The target is a DUF4123 domain-containing protein from Cystobacterineae.

Target sequence: MLSGLTEPLFAVLDAARDERILVLLRESVEEYRSLYEGAQGEAMAEIAPYVVHLPGDSRLLRSLVQEGWGRNWGIFLSSQRPFKDVRRHLRKFLMVKDSANQELYFRFYDPRVLRVFLPTSWPEQNQALFEGVGAYWAEGDDGTSLLRFALKEQALRRELVPLDESPA

Starting minibinder sequence: SKKIWEPVAANVDKKKGITQYLLLDDDGDLLLVQKDDKTKTFYYDVYDNGELEPVGTFPTLDDFLEWLNR

The two are predicted to dock like this:
């Protein structure tokens, strides 16, 4: 369950997936910001990934579950770090290099990518992604489940957890 | 009808000389590809039985993608 966590919850939402995402963010009272920077980042604001802080009783969180689940809108993470430090952490992973120094855009915030990447990655790479992060969550490949990923003693733990379906 | 694959993740193991790429198409299908960094041979990482299937040798990822997306 994403509500009621002891650590602060954040989402990373891919505005390119659905125009509804930015509408929800702009109408919310939650703190959010694009992961992009500068004038080029502003030019791409309608298709950028956004990090958002989700308080435990967030109306935005309920909307994301009700409207977006199964539609690859984004992922969630928990962290004790301030919003700006979470954003700085996430920005480190937008671009990665392969063995030929070719830069690739890492779409870690796409739940299809994340749920495959984490189990197939090596411990050192997972350790970097989880620095200052208690857990990552993503929708499962059935479009209705919730997966939780965490490191325990440098090993990835993947578990299926209840999605919060309580009516308001 | 035509699948177009784009790279969306990479993992480099410098000790083993291997790079893994995760490719995504428009339908949301994923393809895991492994490259031997020395020989530049690309393999499908076939999940059905976990064995690598050789595809071919390509100088760069872009050359492989051009072939794959033909």
């Amino acid at each position: 369950m994403l509500s009621g966590l002891t650590e602060p919850l954040f989402a990373v939402l891919d505005a390119a997936r659905d125009e509804r995402i930015l509408v929800l963010l702009r109408e919310s009272v939650e703190e959010y910001r694009s992961l992009y920077e500068g004038a080029q980042g502003e030019a791409m604001a309608e298709i950028a990934p956004y990090v958002v802080h989700l308080p435990g009783d967030s109306r935005l969180l309920r909307s994301l579950v009700q409207e977006g689940w199964g539609r690859n809108w984004g992922i969630f993470l928990s962290s004790q770090r301030p919003f700006k430090d979470v954003r700085r952490h996430l920005r480190k992973f937008l671009m990665v290099k392969d063995s030929a120094n070719q830069e690739l855009y890492f779409r870690f915030y796409d739940p299809r990518v994340l749920r495959v990447f984490l189990p197939t990655s090596w411990p050192e790479q997972n350790q970097a992604l989880f620095e200052g992060v208690g857990a990552y969550w993503a929708e499962g490949d059935d479009g209705t489940s919730l997966l939780r990923f965490a490191l325990k003693e440098q090993a990835l733990r993947r578990e299926l957890v209840p999605l919060d379906e309580s009516p308001a | 009808s035509k699948k177009i694959w784009e790279p969306v993740a990479a993992n480099v193991d410098k000790k083993k000389g291997i790079t893994q790429y995760l490719l995504l198409d428009d339908d949301g299908d994923l393809l895991l590809v492994q490259k031997d960094d020395k020989t530049k041979t690309f393999y499908y990482d076939v999940y059905d039985n976990g064995e690598l299937e050789p595809v071919g040798t390509f100088p760069t990822l872009d050359d492989f993608l051009e072939w794959l997306n033909r």

All structures and binding outcomes described here are computed predictions, not measurements.

The first mutant carries Y21K. Binder Y21, in strand 2, hydrogen-bonds to target D98 and lies against both D98 and L104. The mutant is a poorer predicted binder. Lysine forms a salt bridge with D98 but loses L104, and binder K35 and D37 lose their hydrogen bonds to target S99. The charge pair apparently does not make up for the aromatic ring.

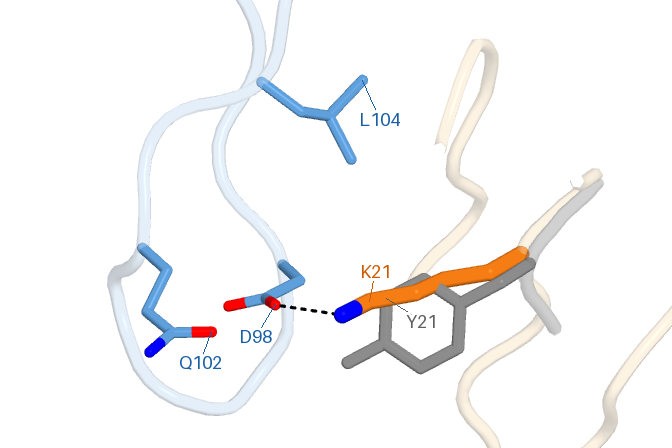
Y21K beside target D98, Q102 and L104, with the old side chain gray, the new one orange and target residues blue. Here and below, any dashes link polar atoms that lie close in one sampled model; the discussion ignores those that don't recur across predictions.

N11F and T19H are tested together. Binder N11, in strand 1, hydrogen-bonds to target S121 and touches F117, W122 and Q125, while binder T19 hydrogen-bonds to target S99. The modelled interface deteriorates sharply, and the binder cannot be placed reliably. Either ring may be too bulky for its polar site.

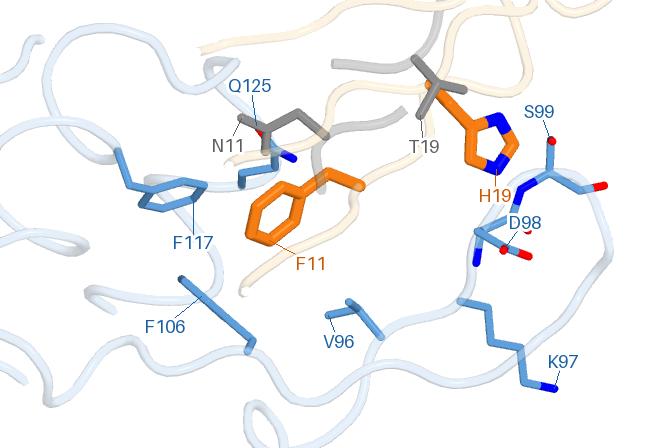
N11F and T19H with target V96 to S99, F106, F117 and Q125.

The next mutant combines Q20L and L24E in strand 2, where the original residues contact target W122 and R112, respectively. Predicted affinity is far lower. With no dependable binding geometry, the cause is uncertain, although a glutamate at position 24 might be repelled by nearby target D110.

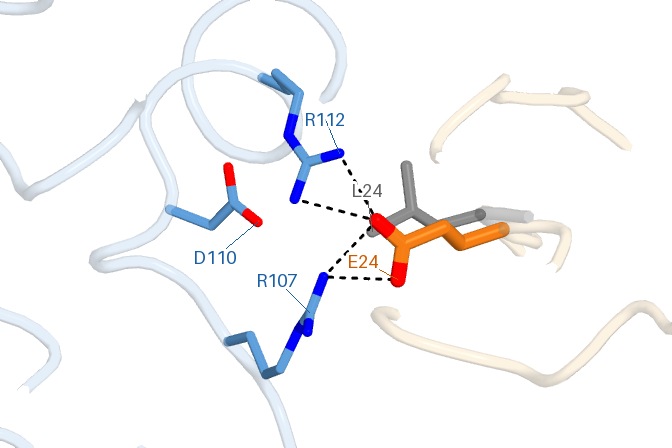
L24E with target R107, D110 and R112.

V12E and L61E replace a strand 1 valine that touches target D98 and S99 and a helix leucine that touches target L104. This mutant is a much poorer predicted binder, and its position on the target is unresolved. Both mutations put a charge in place of a nonpolar contact, one beside acidic D98, so either could be responsible.

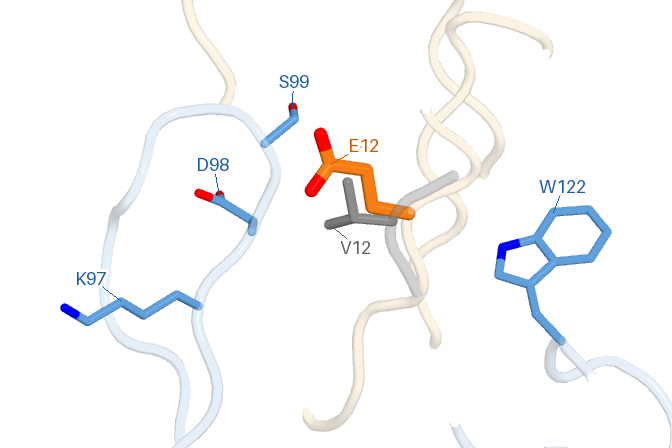
V12E with target K97, D98, S99 and W122.

D13S changes a strand 1 aspartate that rests against target W122. The modelled interface improves. Serine keeps that contact, and binder K16 now reaches W122 as well. A small neutral residue probably suits this spot better than a carboxylate, given the tryptophan ring and nearby target E124. The mutant becomes the parent sequence.

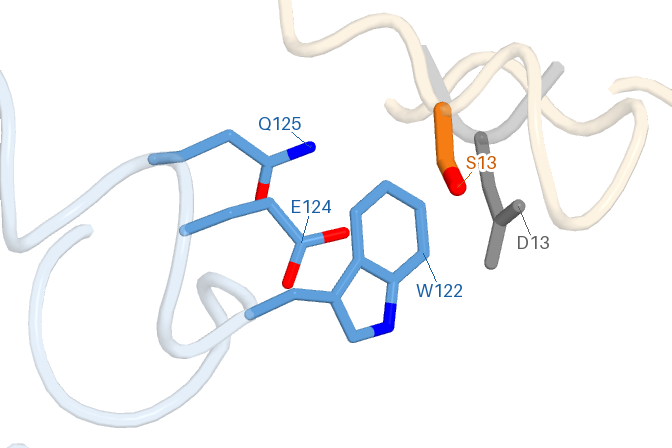
D13S with target W122, E124 and Q125.

N11R and Q20R are introduced next. In the parent sequence, binder N11 hydrogen-bonds to target S121 among F117, W122 and Q125, and binder Q20 touches W122 and hydrogen-bonds to the target backbone at T120. Predicted affinity is higher. R11 trades the S121 hydrogen bond for bonds to T120, including its backbone, while R20 keeps only the W122 contact. Arginine's reach and its ability to lie against aromatic rings may help, but the two effects cannot be separated. Both mutations are carried forward.

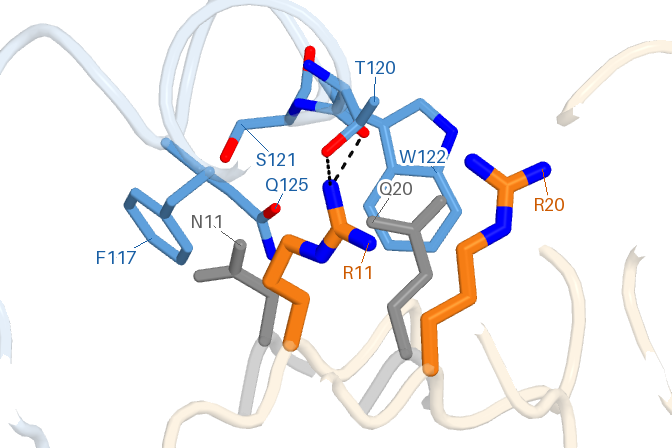
N11R and Q20R with target F117, T120, S121, W122 and Q125.

L24V shortens the binder leucine that lies against target R112. The result is a poorer predicted binder. Valine loses R112 and only grazes R107, which suggests that leucine's length is needed to reach the arginine's aliphatic stem.

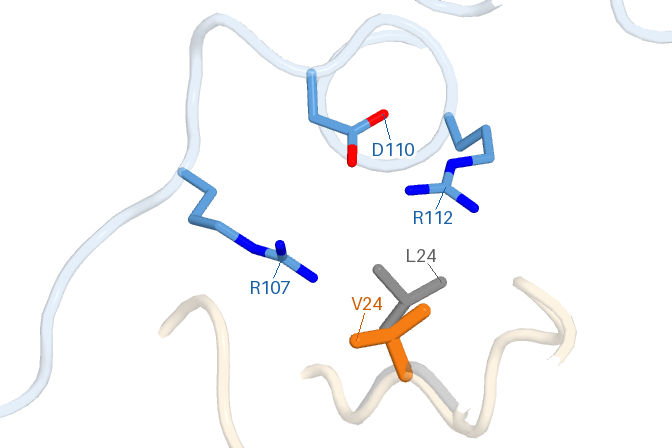
L24V with target R107, D110 and R112.

R11N restores the original asparagine and is paired with L30I in strand 3. Binder R11 hydrogen-bonds to target T120, and binder L30 touches target V116. Here the modelled interface improves. N11 regains its hydrogen bond to S121, and I30 spreads across target R112, V113 and V116. Isoleucine may fit this helical surface more closely, although neither mutation is tested alone; arginine at position 11 is evidently dispensable. This mutant becomes the parent sequence.

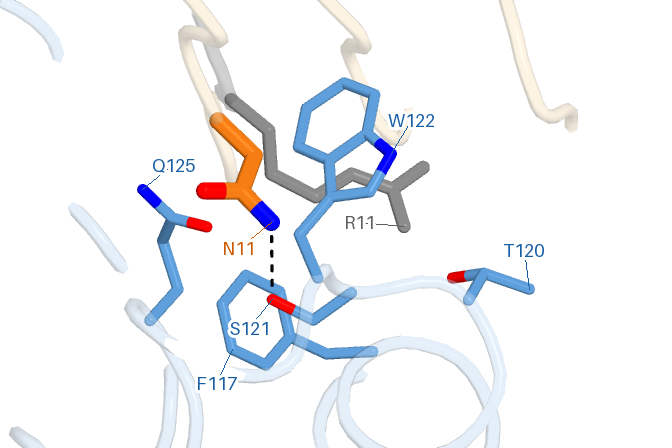
R11N with target F117, T120, S121, W122 and Q125.

A10V is combined with D62N. Binder A10, in strand 1, only brushes target V96, D98, L104 and F117, and binder D62, in the helix, hydrogen-bonds to target Q102. Predicted affinity is essentially unchanged, and the parent sequence is kept. Valine meets V96, D98 and L104 more firmly and asparagine preserves the hydrogen bond, so the added contact brings no evident benefit.

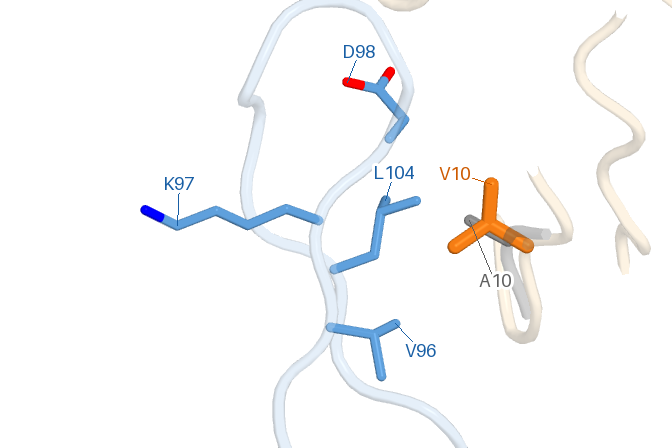
A10V with target V96, K97, D98 and L104.

Another mutant pairs A10V, at the same lightly touching alanine, with Y47D, in a binder loop that has no consistent target contact. The modelled interface is about as good as before. V10 touches target V96 and D98, while D47 stays unengaged, which probably explains why the new charge is tolerated.

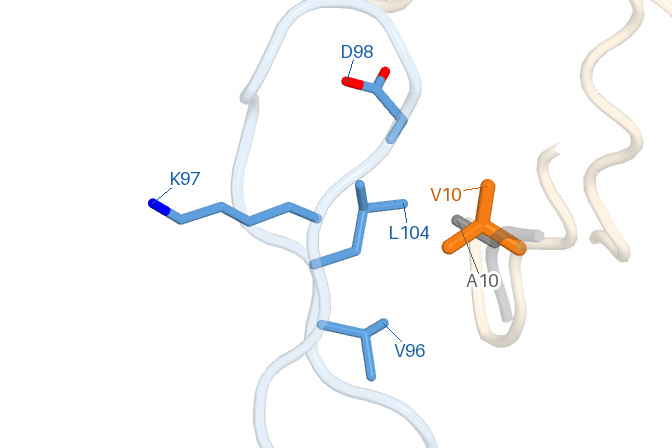
A10V, from the mutant with Y47D, beside target V96, K97, D98 and L104.

D62N is then tested alone, replacing the aspartate that hydrogen-bonds to target Q102. The mutant is neither a better nor a poorer predicted binder. Asparagine makes the same bond, suggesting that the negative charge is unnecessary.

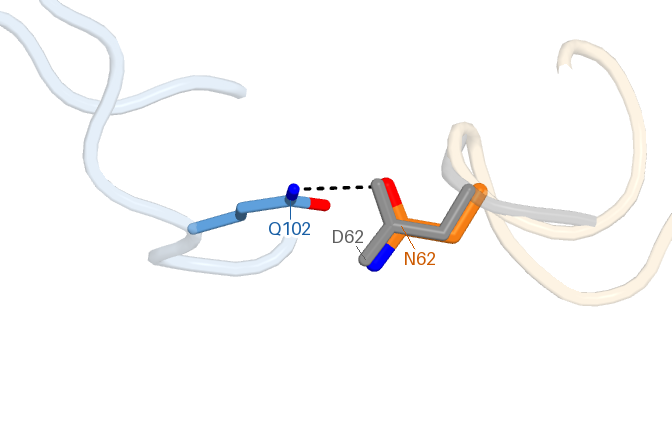
D62N with target Q102.

A10V is next joined by E51K. Binder A10 skims the patch around target V96, and binder E51 lies in a loop without lasting target contact. Predicted affinity stays about level. V10 again meets target V96, D98 and L104, and K51 finds no partner. Position 10 seems to have room for valine without needing it.

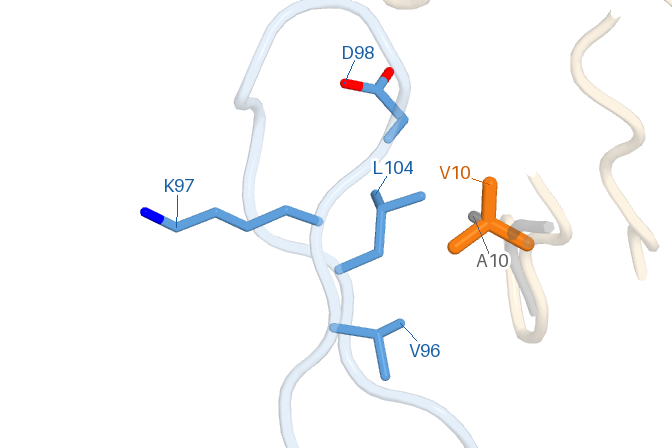
A10V, from the mutant with E51K, beside target V96, K97, D98 and L104.

D48G and E51K replace two acidic loop residues of the binder, neither of which regularly touches the target. The modelled interface shows no real change. The new residues also stay clear of the target, consistent with this loop contributing little. None of these neutral mutations is retained.

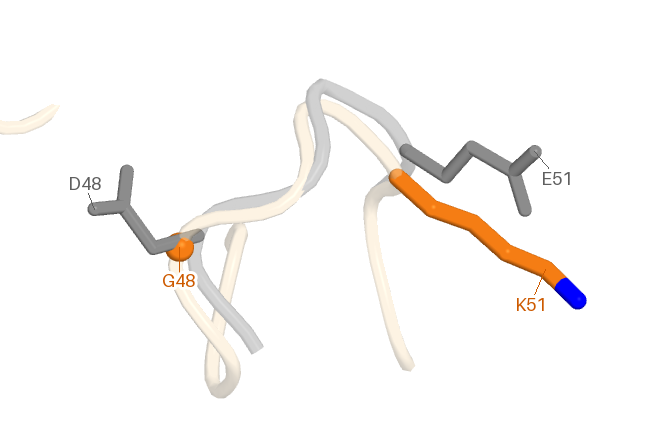
D48G and E51K, with no target residue close enough to be drawn.

The next mutant carries V8I and K16M. Binder V8, in strand 1, forms a backbone-to-backbone hydrogen bond with target R107 and touches R107 and V113; binder K16, in a loop, rests on target W122. Predicted affinity is much lower. M16 keeps W122, but I8 retains only V113 and loses the backbone bond. The larger side chain may push the strand away from R107, although a contribution from K16M cannot be excluded.

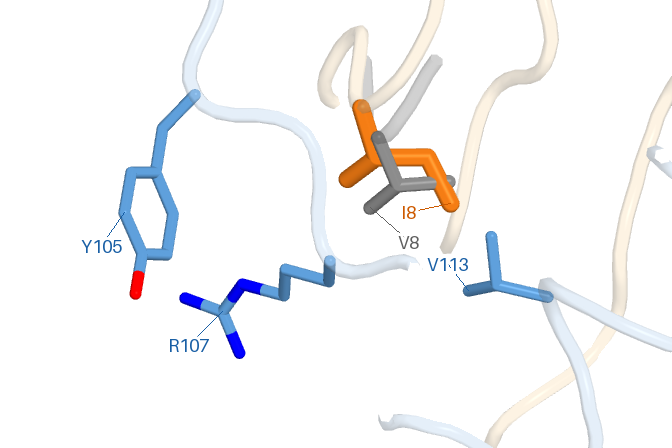
V8I with target Y105, R107 and V113.

V8A and A9D alter adjacent strand 1 residues. Binder V8 engages target R107 and V113, and binder A9 lies against target F106 and F117. The mutant is a far poorer predicted binder. A8 keeps the backbone hydrogen bond but loses the side-chain contacts, and D9 sits against both phenylalanines. Lost nonpolar contact, a carboxylate in an aromatic pocket, or both could account for the drop.

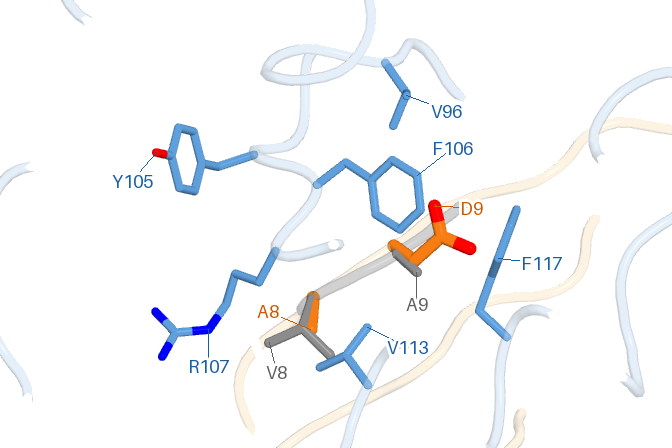
A9D and V8A with target V96, Y105, F106, R107, V113 and F117.

D37W is paired with D62E. Binder D37, in a loop, touches and hydrogen-bonds to target S99, and binder D62 hydrogen-bonds to target Q102. The modelled interface deteriorates markedly. W37 still bonds to S99, but binder V12 and K35 lose their hold on that residue, and E62 scarcely meets Q102. Tryptophan may crowd the S99 loop, and glutamate may be too long for a bond that aspartate and asparagine both make.

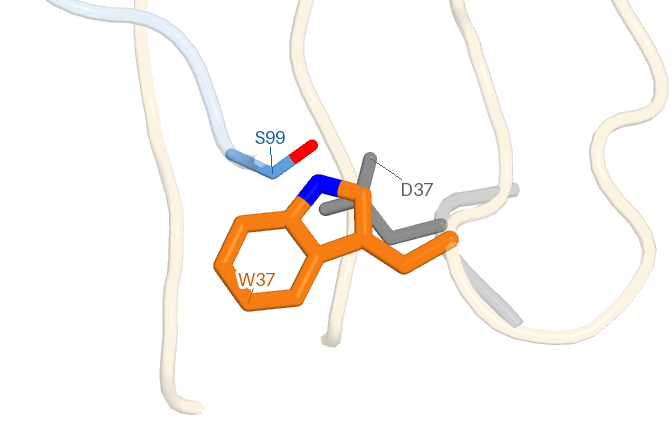
D37W with target S99.

The best design is the parent sequence obtained with R11N and L30I. It differs from the start by D13S, Q20R and L30I and is a far better predicted binder, with a confidently modelled interface in which binder R20 also hydrogen-bonds to the target backbone at T120.

Final minibinder sequence: SKKIWEPVAANVSKKKGITRYLLLDDDGDILLVQKDDKTKTFYYDVYDNGELEPVGTFPTLDDFLEWLNR

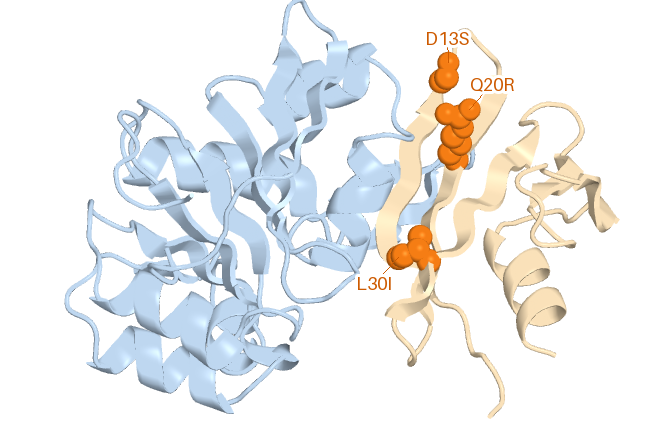
The final complex, with the target pale blue, the binder pale orange and side chains that differ from the start as orange spheres.

For this target, the predictions favor a binder whose first strand hydrogen-bonds to the backbone of target R107, with binder E6 forming a salt bridge to the same residue. Valine at binder position 8 and alanine at 9 fit the nonpolar surface of target V113, F106 and F117. Leucine at 24 and isoleucine at 30 cover the target helix from R112 to V116, and tyrosine at 21 spans target D98 and L104. Around target W122, the favored binder residues are a hydrogen-bonding asparagine at 11, a small neutral serine at 13 and an arginine at 20. Binder T19, K35 and D37 supply hydrogen bonds to target S99, and either aspartate or asparagine at 62 serves target Q102. Position 10 accepts alanine or valine, and loop positions 47, 48 and 51 tolerate the changes tried.

The predictions disfavor lysine at binder position 21, a shorter side chain at 24 and, probably, aspartate at 13. On evidence from paired mutations only, they also argue against resizing V8, placing acidic residues at 9, 12, 24 or 61, lengthening D62, and introducing bulky rings at 11, 19 or 37.